Fitting a Helical Minibinder to a DUF538 Protein

An exposed, greasy loop with charged neighbors poses a chemical problem: a binder must shield the nonpolar side chains from water without burying unpaired charges. The target here, a DUF538 family protein from land plants, presents such a site, with leucine, methionine and proline lying near lysine and glutamate. All structures and mutation effects described here are computed, not measured.

Target sequence: MAEKEGAIVKKGHEEGLKMAVSLLEEFGLPMGLLPLADVIEVGFVKNTGYMWIQQNKKIEHKFKMISKMVSYDTEINGYIDKKRIKKLKGVKAKELMLWPPVNEMTVDDPPTGKIQFKSLAGITKTFPVEAFAAGQ

Starting minibinder, 88 residues: QNFGFSPAEEQLIAEMEAFMERVIQKIVDKNAGNPAKLRKLYRFLFDLGEGEKNPQRIFRKLFEYFAKRGELSPNQIAFFRRFQRKLQ

This is the structural model for those sequences.
Amino acid sequence: MAEKEGAIVKKGHEEGLKMAVSLLEEFGLPMGLLPLADVIEVGFVKNTGYMWIQQNKKIEHKFKMISKMVSYDTEINGYIDKKRIKKLKGVKAKELMLWPPVNEMTVDDPPTGKIQFKSLAGITKTFPVEAFAAGQ
Amino acid sequence: QNFGFSPAEEQLIAEMEAFMERVIQKIVDKNAGNPAKLRKLYRFLFDLGEGEKNPQRIFRKLFEYFAKRGELSPNQIAFFRRFQRKLQ
Repeated sequence: MAEKEGAIVKKGHEEGLKMAVSLLEEFGLPMGLLPLADVIEVGFVKNTGYMWIQQNKKIEHKFKMISKMVSYDTEINGYIDKKRIKKLKGVKAKELMLWPPVNEMTVDDPPTGKIQFKSLAGITKTFPVEAFAAGQ
Repeated sequence: QNFGFSPAEEQLIAEMEAFMERVIQKIVDKNAGNPAKLRKLYRFLFDLGEGEKNPQRIFRKLFEYFAKRGELSPNQIAFFRRFQRKLQ
């Protein structure tokens, strides 16, 4: 509740998706990183970088280049800043027979062409950035 | 990927994978209030997935891990032992 104070809010799929993609682009993250479906609302607090996404249903998306299944809950939230989303909630990446939560996504800076997914206890998986390009 | 398994064996592997996913999910749900235990579980699963690619060996290691900790019911143990025999 308090985290949402002063947010810019866009409602509906078209405006919400447009805002989410614009945030990814602005902060240097790959534009296909959040393959949202049927967006209800997206909010962003400029002062803190807090963002949230509400969508109508949980989705599971396969990133074909890396054969990785990632799930996106009906609510996703976290703090976005340069090349990073931290304190991420609502995203899980399938590993073996489990869906560990992804707590942070970071594009390497200086650039290496890689993005890192960090999960509980600091476990990190590294992927090529192009695996998450728009339309992937 | 494929360790020389027949199509019938690949189906058994897929069934066991689905079974273990359900077992693991129940353990996660049961321990939602115990973040330290969940972190240990995630670490174990991540390390196992990085260090082993043979699905038969993965399932054996998962079974041993959970059985040692009393996390499996008698029915779940029986199901796993039938799977082991079918893939011998």

Each variant is made from the working design, the best so far, and its mutations are carried forward only if it ranks higher.

The first design makes E17K in helix 1 of the starting binder, which has no reliable placement on the target. The ranking is essentially unchanged. Reversing this charge leaves the pose uncertain.

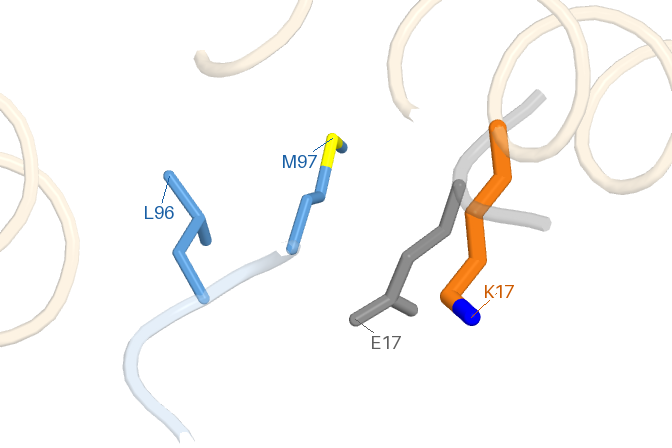
E17K near target L96 and M97, with the old side chain gray, the new one orange and target residues blue. Here and below, any dashes link polar atoms that lie close in one sampled model; the text counts only contacts that most of the models share.

The next design combines E17Q with L45F in helix 2, again with no dependable earlier contacts. It ranks higher and becomes the working design. Binder Q17 now rests against target M97, and F45 against target L96 and L98. The aromatic ring plausibly covers these leucines well, though either mutation could be responsible.

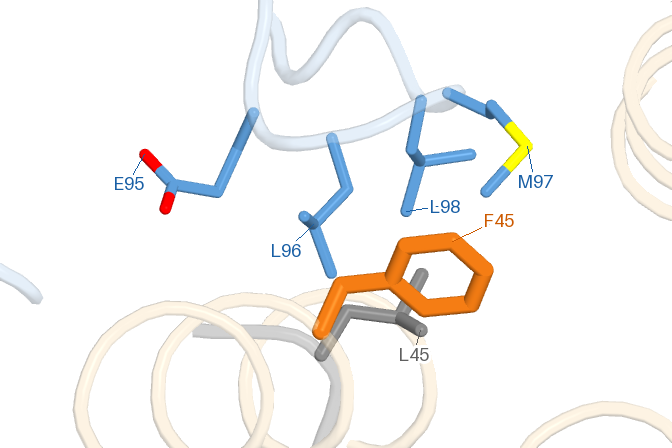
L45F beside target E95, L96, M97 and L98.

Y42M replaces a helix 2 tyrosine that touches target L98, P100, P101 and L120. Predicted binding is weaker. The binder loses its defined pose, perhaps because flexible methionine cannot supply the flat face that proline rings favor.

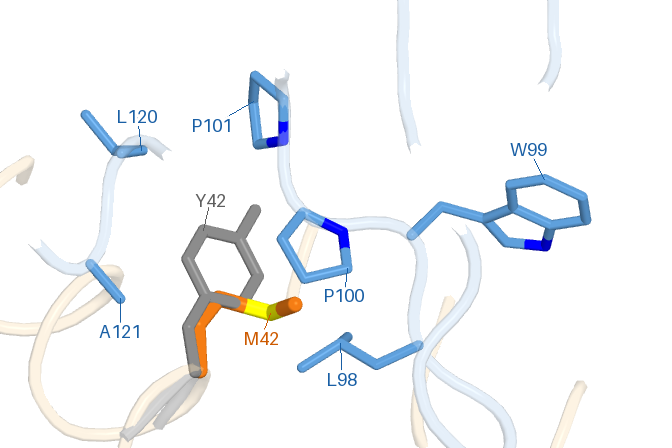
Y42M, overlaid on the earlier pose, near target L98, P100, P101 and L120.

M20W enlarges a helix 1 residue that lies against target M97. Predicted affinity increases, and the mutation is kept. W20 meets the same methionine, which binder F45 now reaches too. Methionine's polarizable sulfur interacts well with aromatic rings, a likely source of the gain.

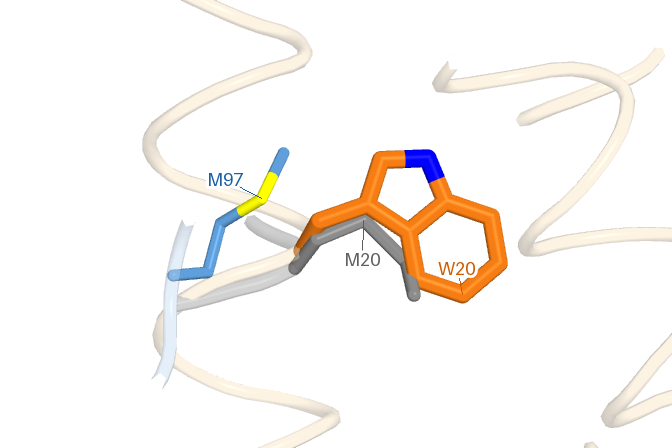
M20W beside target M97.

F45I and F46W alter neighbors in helix 2. F45 covers target L96, M97 and L98, while F46 touches target E95, P100, S119, I123 and K125. The design ranks lower. I45 trades M97 for E95, and W46 retains only I123 and K125. Poorer nonpolar coverage at either position may be the cause.

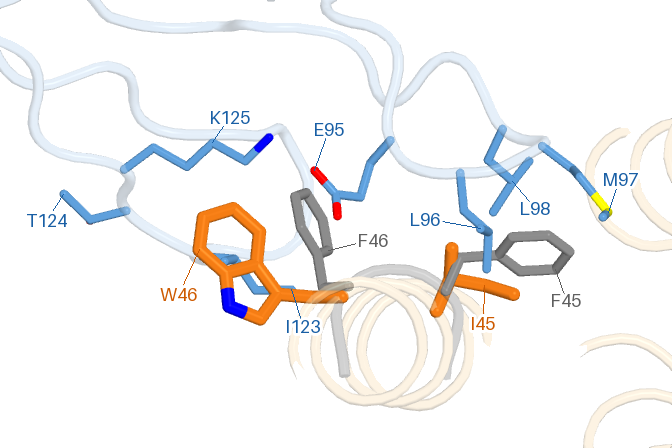
F45I and F46W with target E95 to L98, I123 and K125.

G49E adds a side chain where helix 2 only grazes target L96. The modelled interaction gets weaker. E49 contacts L96 and forms salt bridges with target K68 and K125, but also approaches target E95. Repulsion between the acids, and the cost of stripping water from a charge, may outweigh the bridges.

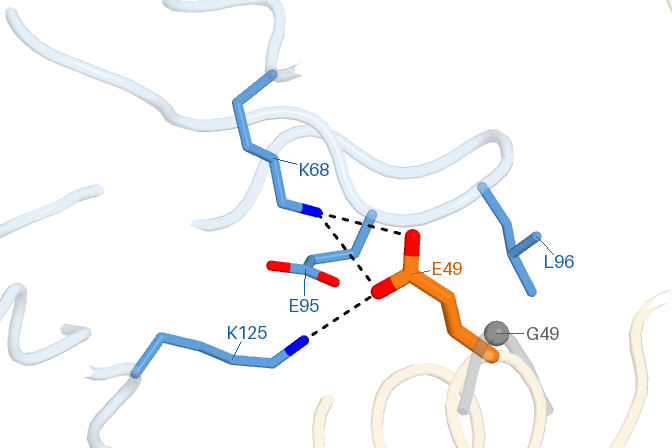
G49E among target K68, E95, L96 and K125.

In helix 3, L62F changes a leucine that contacts target M97. The result is a predicted loss. F62 reaches both L96 and M97 on the target, but binder W20 loses M97, suggesting that the new ring crowds out an existing partner.

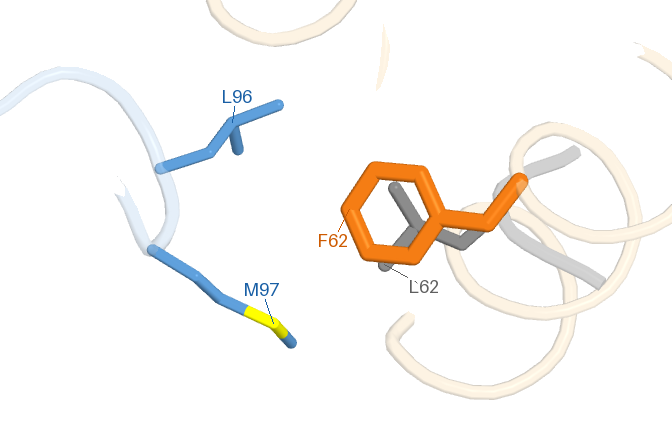
L62F next to target L96 and M97.

Y42L puts leucine in place of the ring lying over target L98, P100 and P101. Predicted affinity decreases. L42 keeps P100 and picks up target I123 but gives up L98 and P101, again suggesting that this patch needs a broad ring.

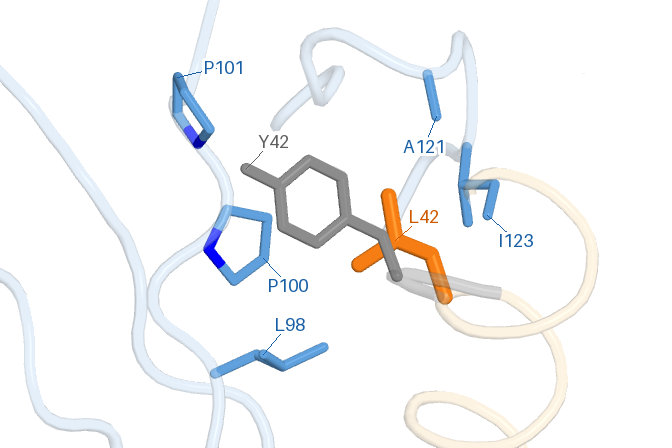
Y42L with target L98, P100, P101 and I123.

R39M removes the charge from a helix 2 residue touching target A121. Predicted binding stays about the same, so arginine remains. M39 reaches target L120 as well as A121, a reminder that an added contact need not help.

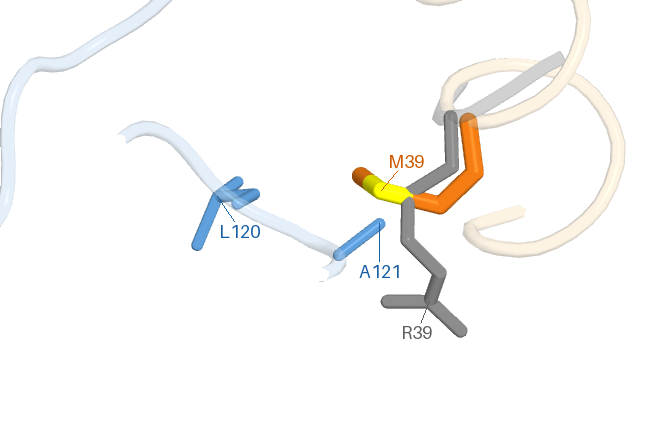
R39M near target L120 and A121.

E21M and F45W come together. In helix 1, E21 forms a salt bridge with target K94 and touches M97, while F45 spans target L96 to L98. The design ranks far lower. No reliable pose remains, which could reflect the missing salt bridge, an oversized ring at 45, or both.

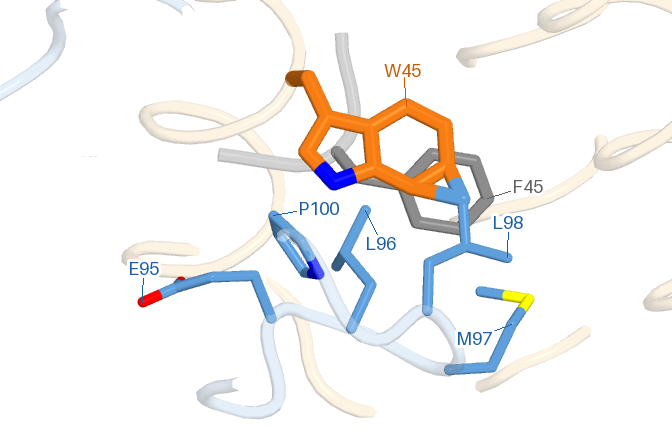
F45W with target E95 to L98 and P100.

L62V shortens the helix 3 leucine that meets target M97. The modelled interaction gets stronger, and valine enters the working design. V62 only brushes M97, so added contact cannot explain the gain. A smaller residue may let the methionine settle among its other partners.

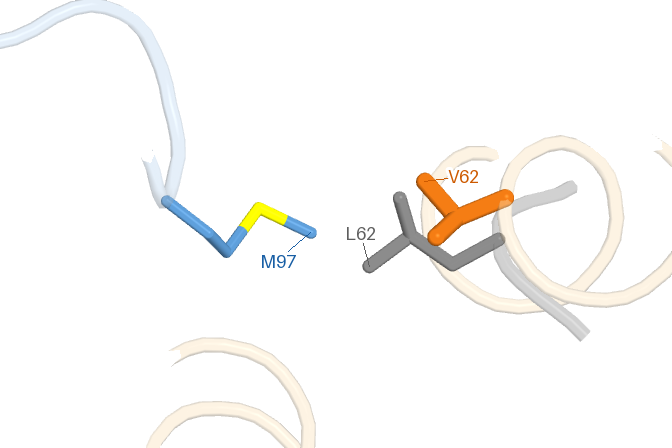
L62V beside target M97.

I24G removes a helix 1 side chain touching target M97 and L98, while R39K exchanges basic residues at target A121. Predicted binding is stronger, and both mutations are kept. G24 has only glancing contact with L98, and K39 still meets A121. These contacts do not explain the improvement, and neither mutation is tested alone.

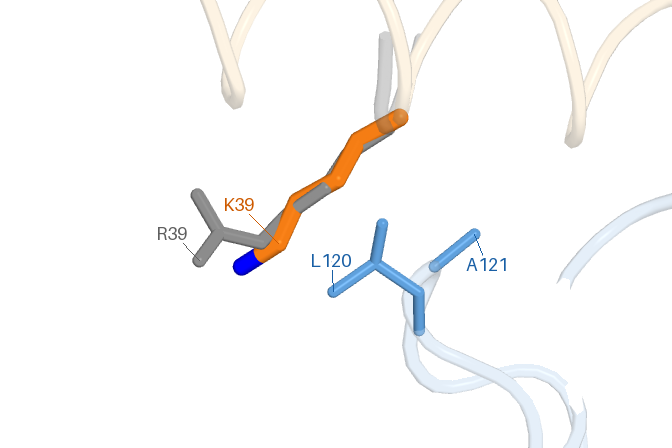
R39K near target L120 and A121.

K39W and R43W replace helix 2 residues that rest on target A121 and I123, respectively. A large predicted loss follows. The binder no longer has a dependable placement, possibly because the rigid rings fit poorly here or because the positive charges matter.

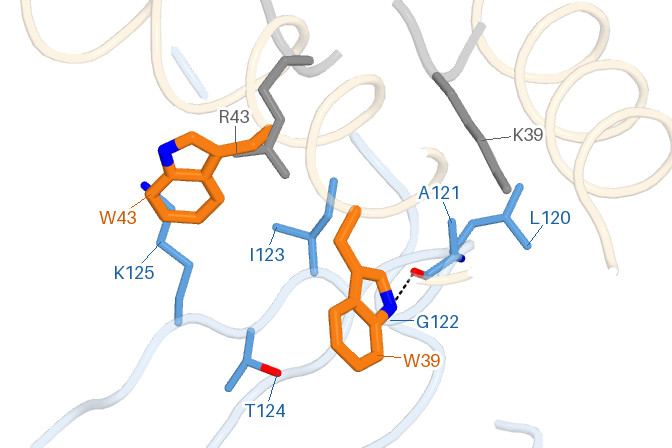
K39W and R43W along target L120 to K125.

Y42L and F46L remove two binder rings, the first over target L98, P100 and P101, the second over target I123 and K125. Predicted affinity decreases sharply. L42 touches P100 and I123, L46 touches target E95 and I123, and binder Q17 loses its hydrogen bond to the backbone of target L96. That change on another helix suggests that the whole binder shifts.

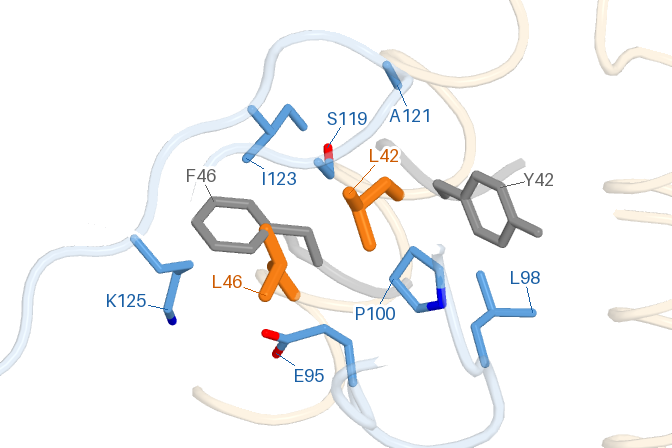
Y42L and F46L with target E95, L98, P100, I123 and K125.

V62M lengthens the helix 3 valine, which in the current working design sits against target M97. The modelled interaction gets much weaker. M62 still touches M97, but binder I58 loses that contact, Q17 loses its backbone hydrogen bond, and binder E50 approaches the like charge of target E95. As with phenylalanine, extra reach here seems to displace other residues.

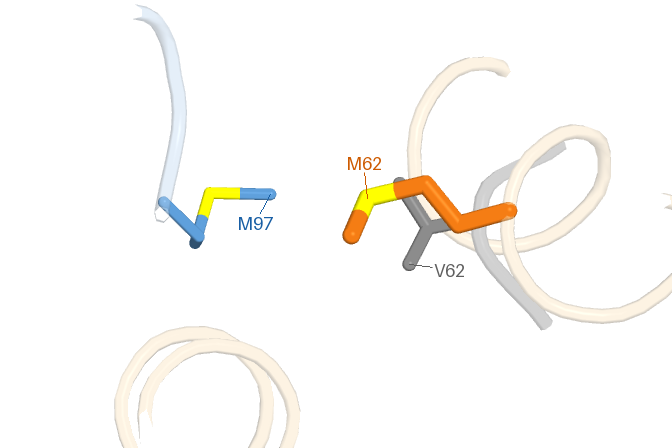
V62M next to target M97.

W20L and Y42M replace the tryptophan on target M97 and the tyrosine on target L98, P100 and P101. Predicted binding is far weaker. L20 keeps M97, while M42 meets target P100, S119 and I123. Binder E50 loses a salt bridge to target K125, and binder I58 leaves target L96. Y42M is unfavorable alone, so the share due to W20L is uncertain.

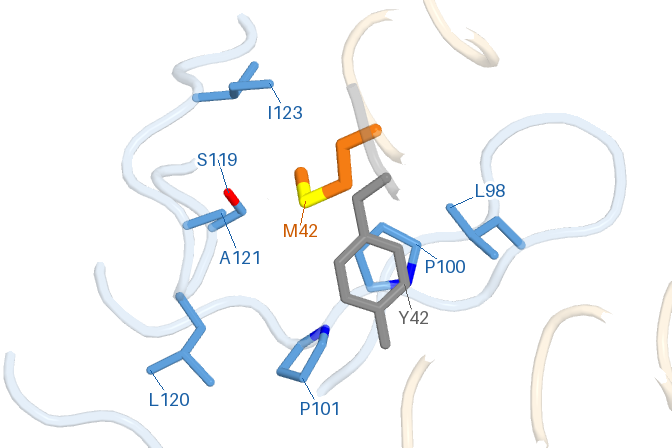
Y42M with target L98, P100, P101, S119 and I123.

E21H changes the glutamate paired with target K94, and F59N changes a helix 3 phenylalanine. Both old residues touch target M97. The design ranks lower. H21 hydrogen bonds to the M97 backbone, but the salt bridge is gone and N59 scarcely reaches M97. Binder Q17 also loses its hydrogen bond, and V62 its M97 contact. The new bond probably cannot repay these combined losses.

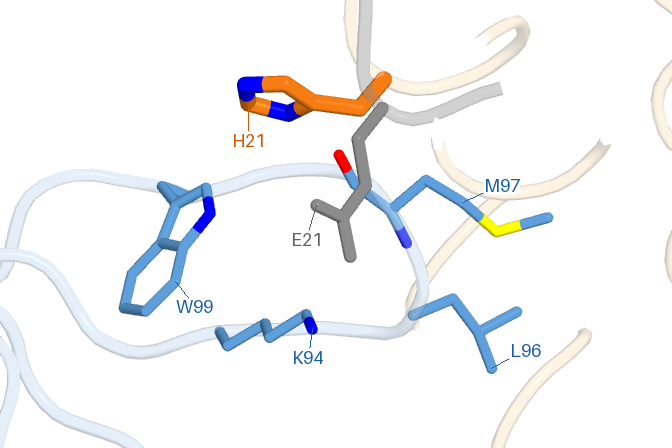
E21H near target K94, L96, M97 and W99.

The best design overall carries E17Q, M20W, I24G, R39K, L45F and L62V. It ranks far higher than the start, and its interface is predicted with confidence.

Final sequence: QNFGFSPAEEQLIAEMQAFWERVGQKIVDKNAGNPAKLKKLYRFFFDLGEGEKNPQRIFRKVFEYFAKRGELSPNQIAFFRRFQRKLQ

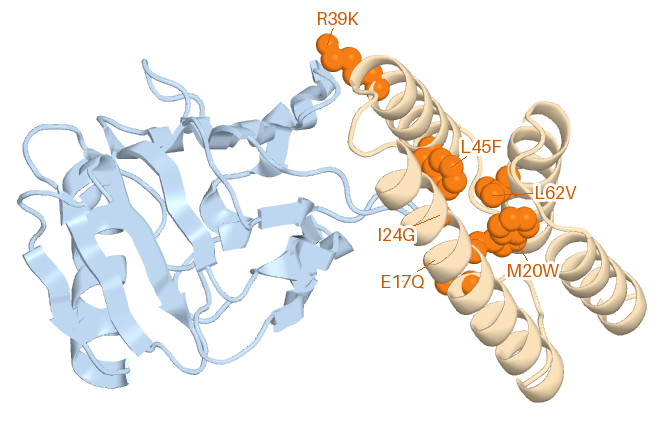
The final complex, with the target pale blue, the binder pale orange and side chains that differ from the start as orange spheres.

The predictions favor a binder that encloses target M97 without crowding it, using aromatic W20, F45 and F59, aliphatic I58 and a compact valine at 62. Binder L41, F45 and L48 cover the target's flanking leucines. Tyrosine at 42, lying over target L98 and the prolines, has especially direct support, since both methionine and leucine weaken predicted binding on their own. Binder F46 extends the interface to target I123 and K125.

Around this core, the predictions favor glutamine at 17 for the target L96 backbone and glutamates at 21 and 50 for target K94 and K125, although these contributions are not isolated. Position 39 accepts arginine, lysine or methionine, and position 24 can do without a side chain. The changes to avoid are longer residues at 62, loss of the ring at 42, an acid at 49 beside target E95, and paired tryptophans at 39 and 43.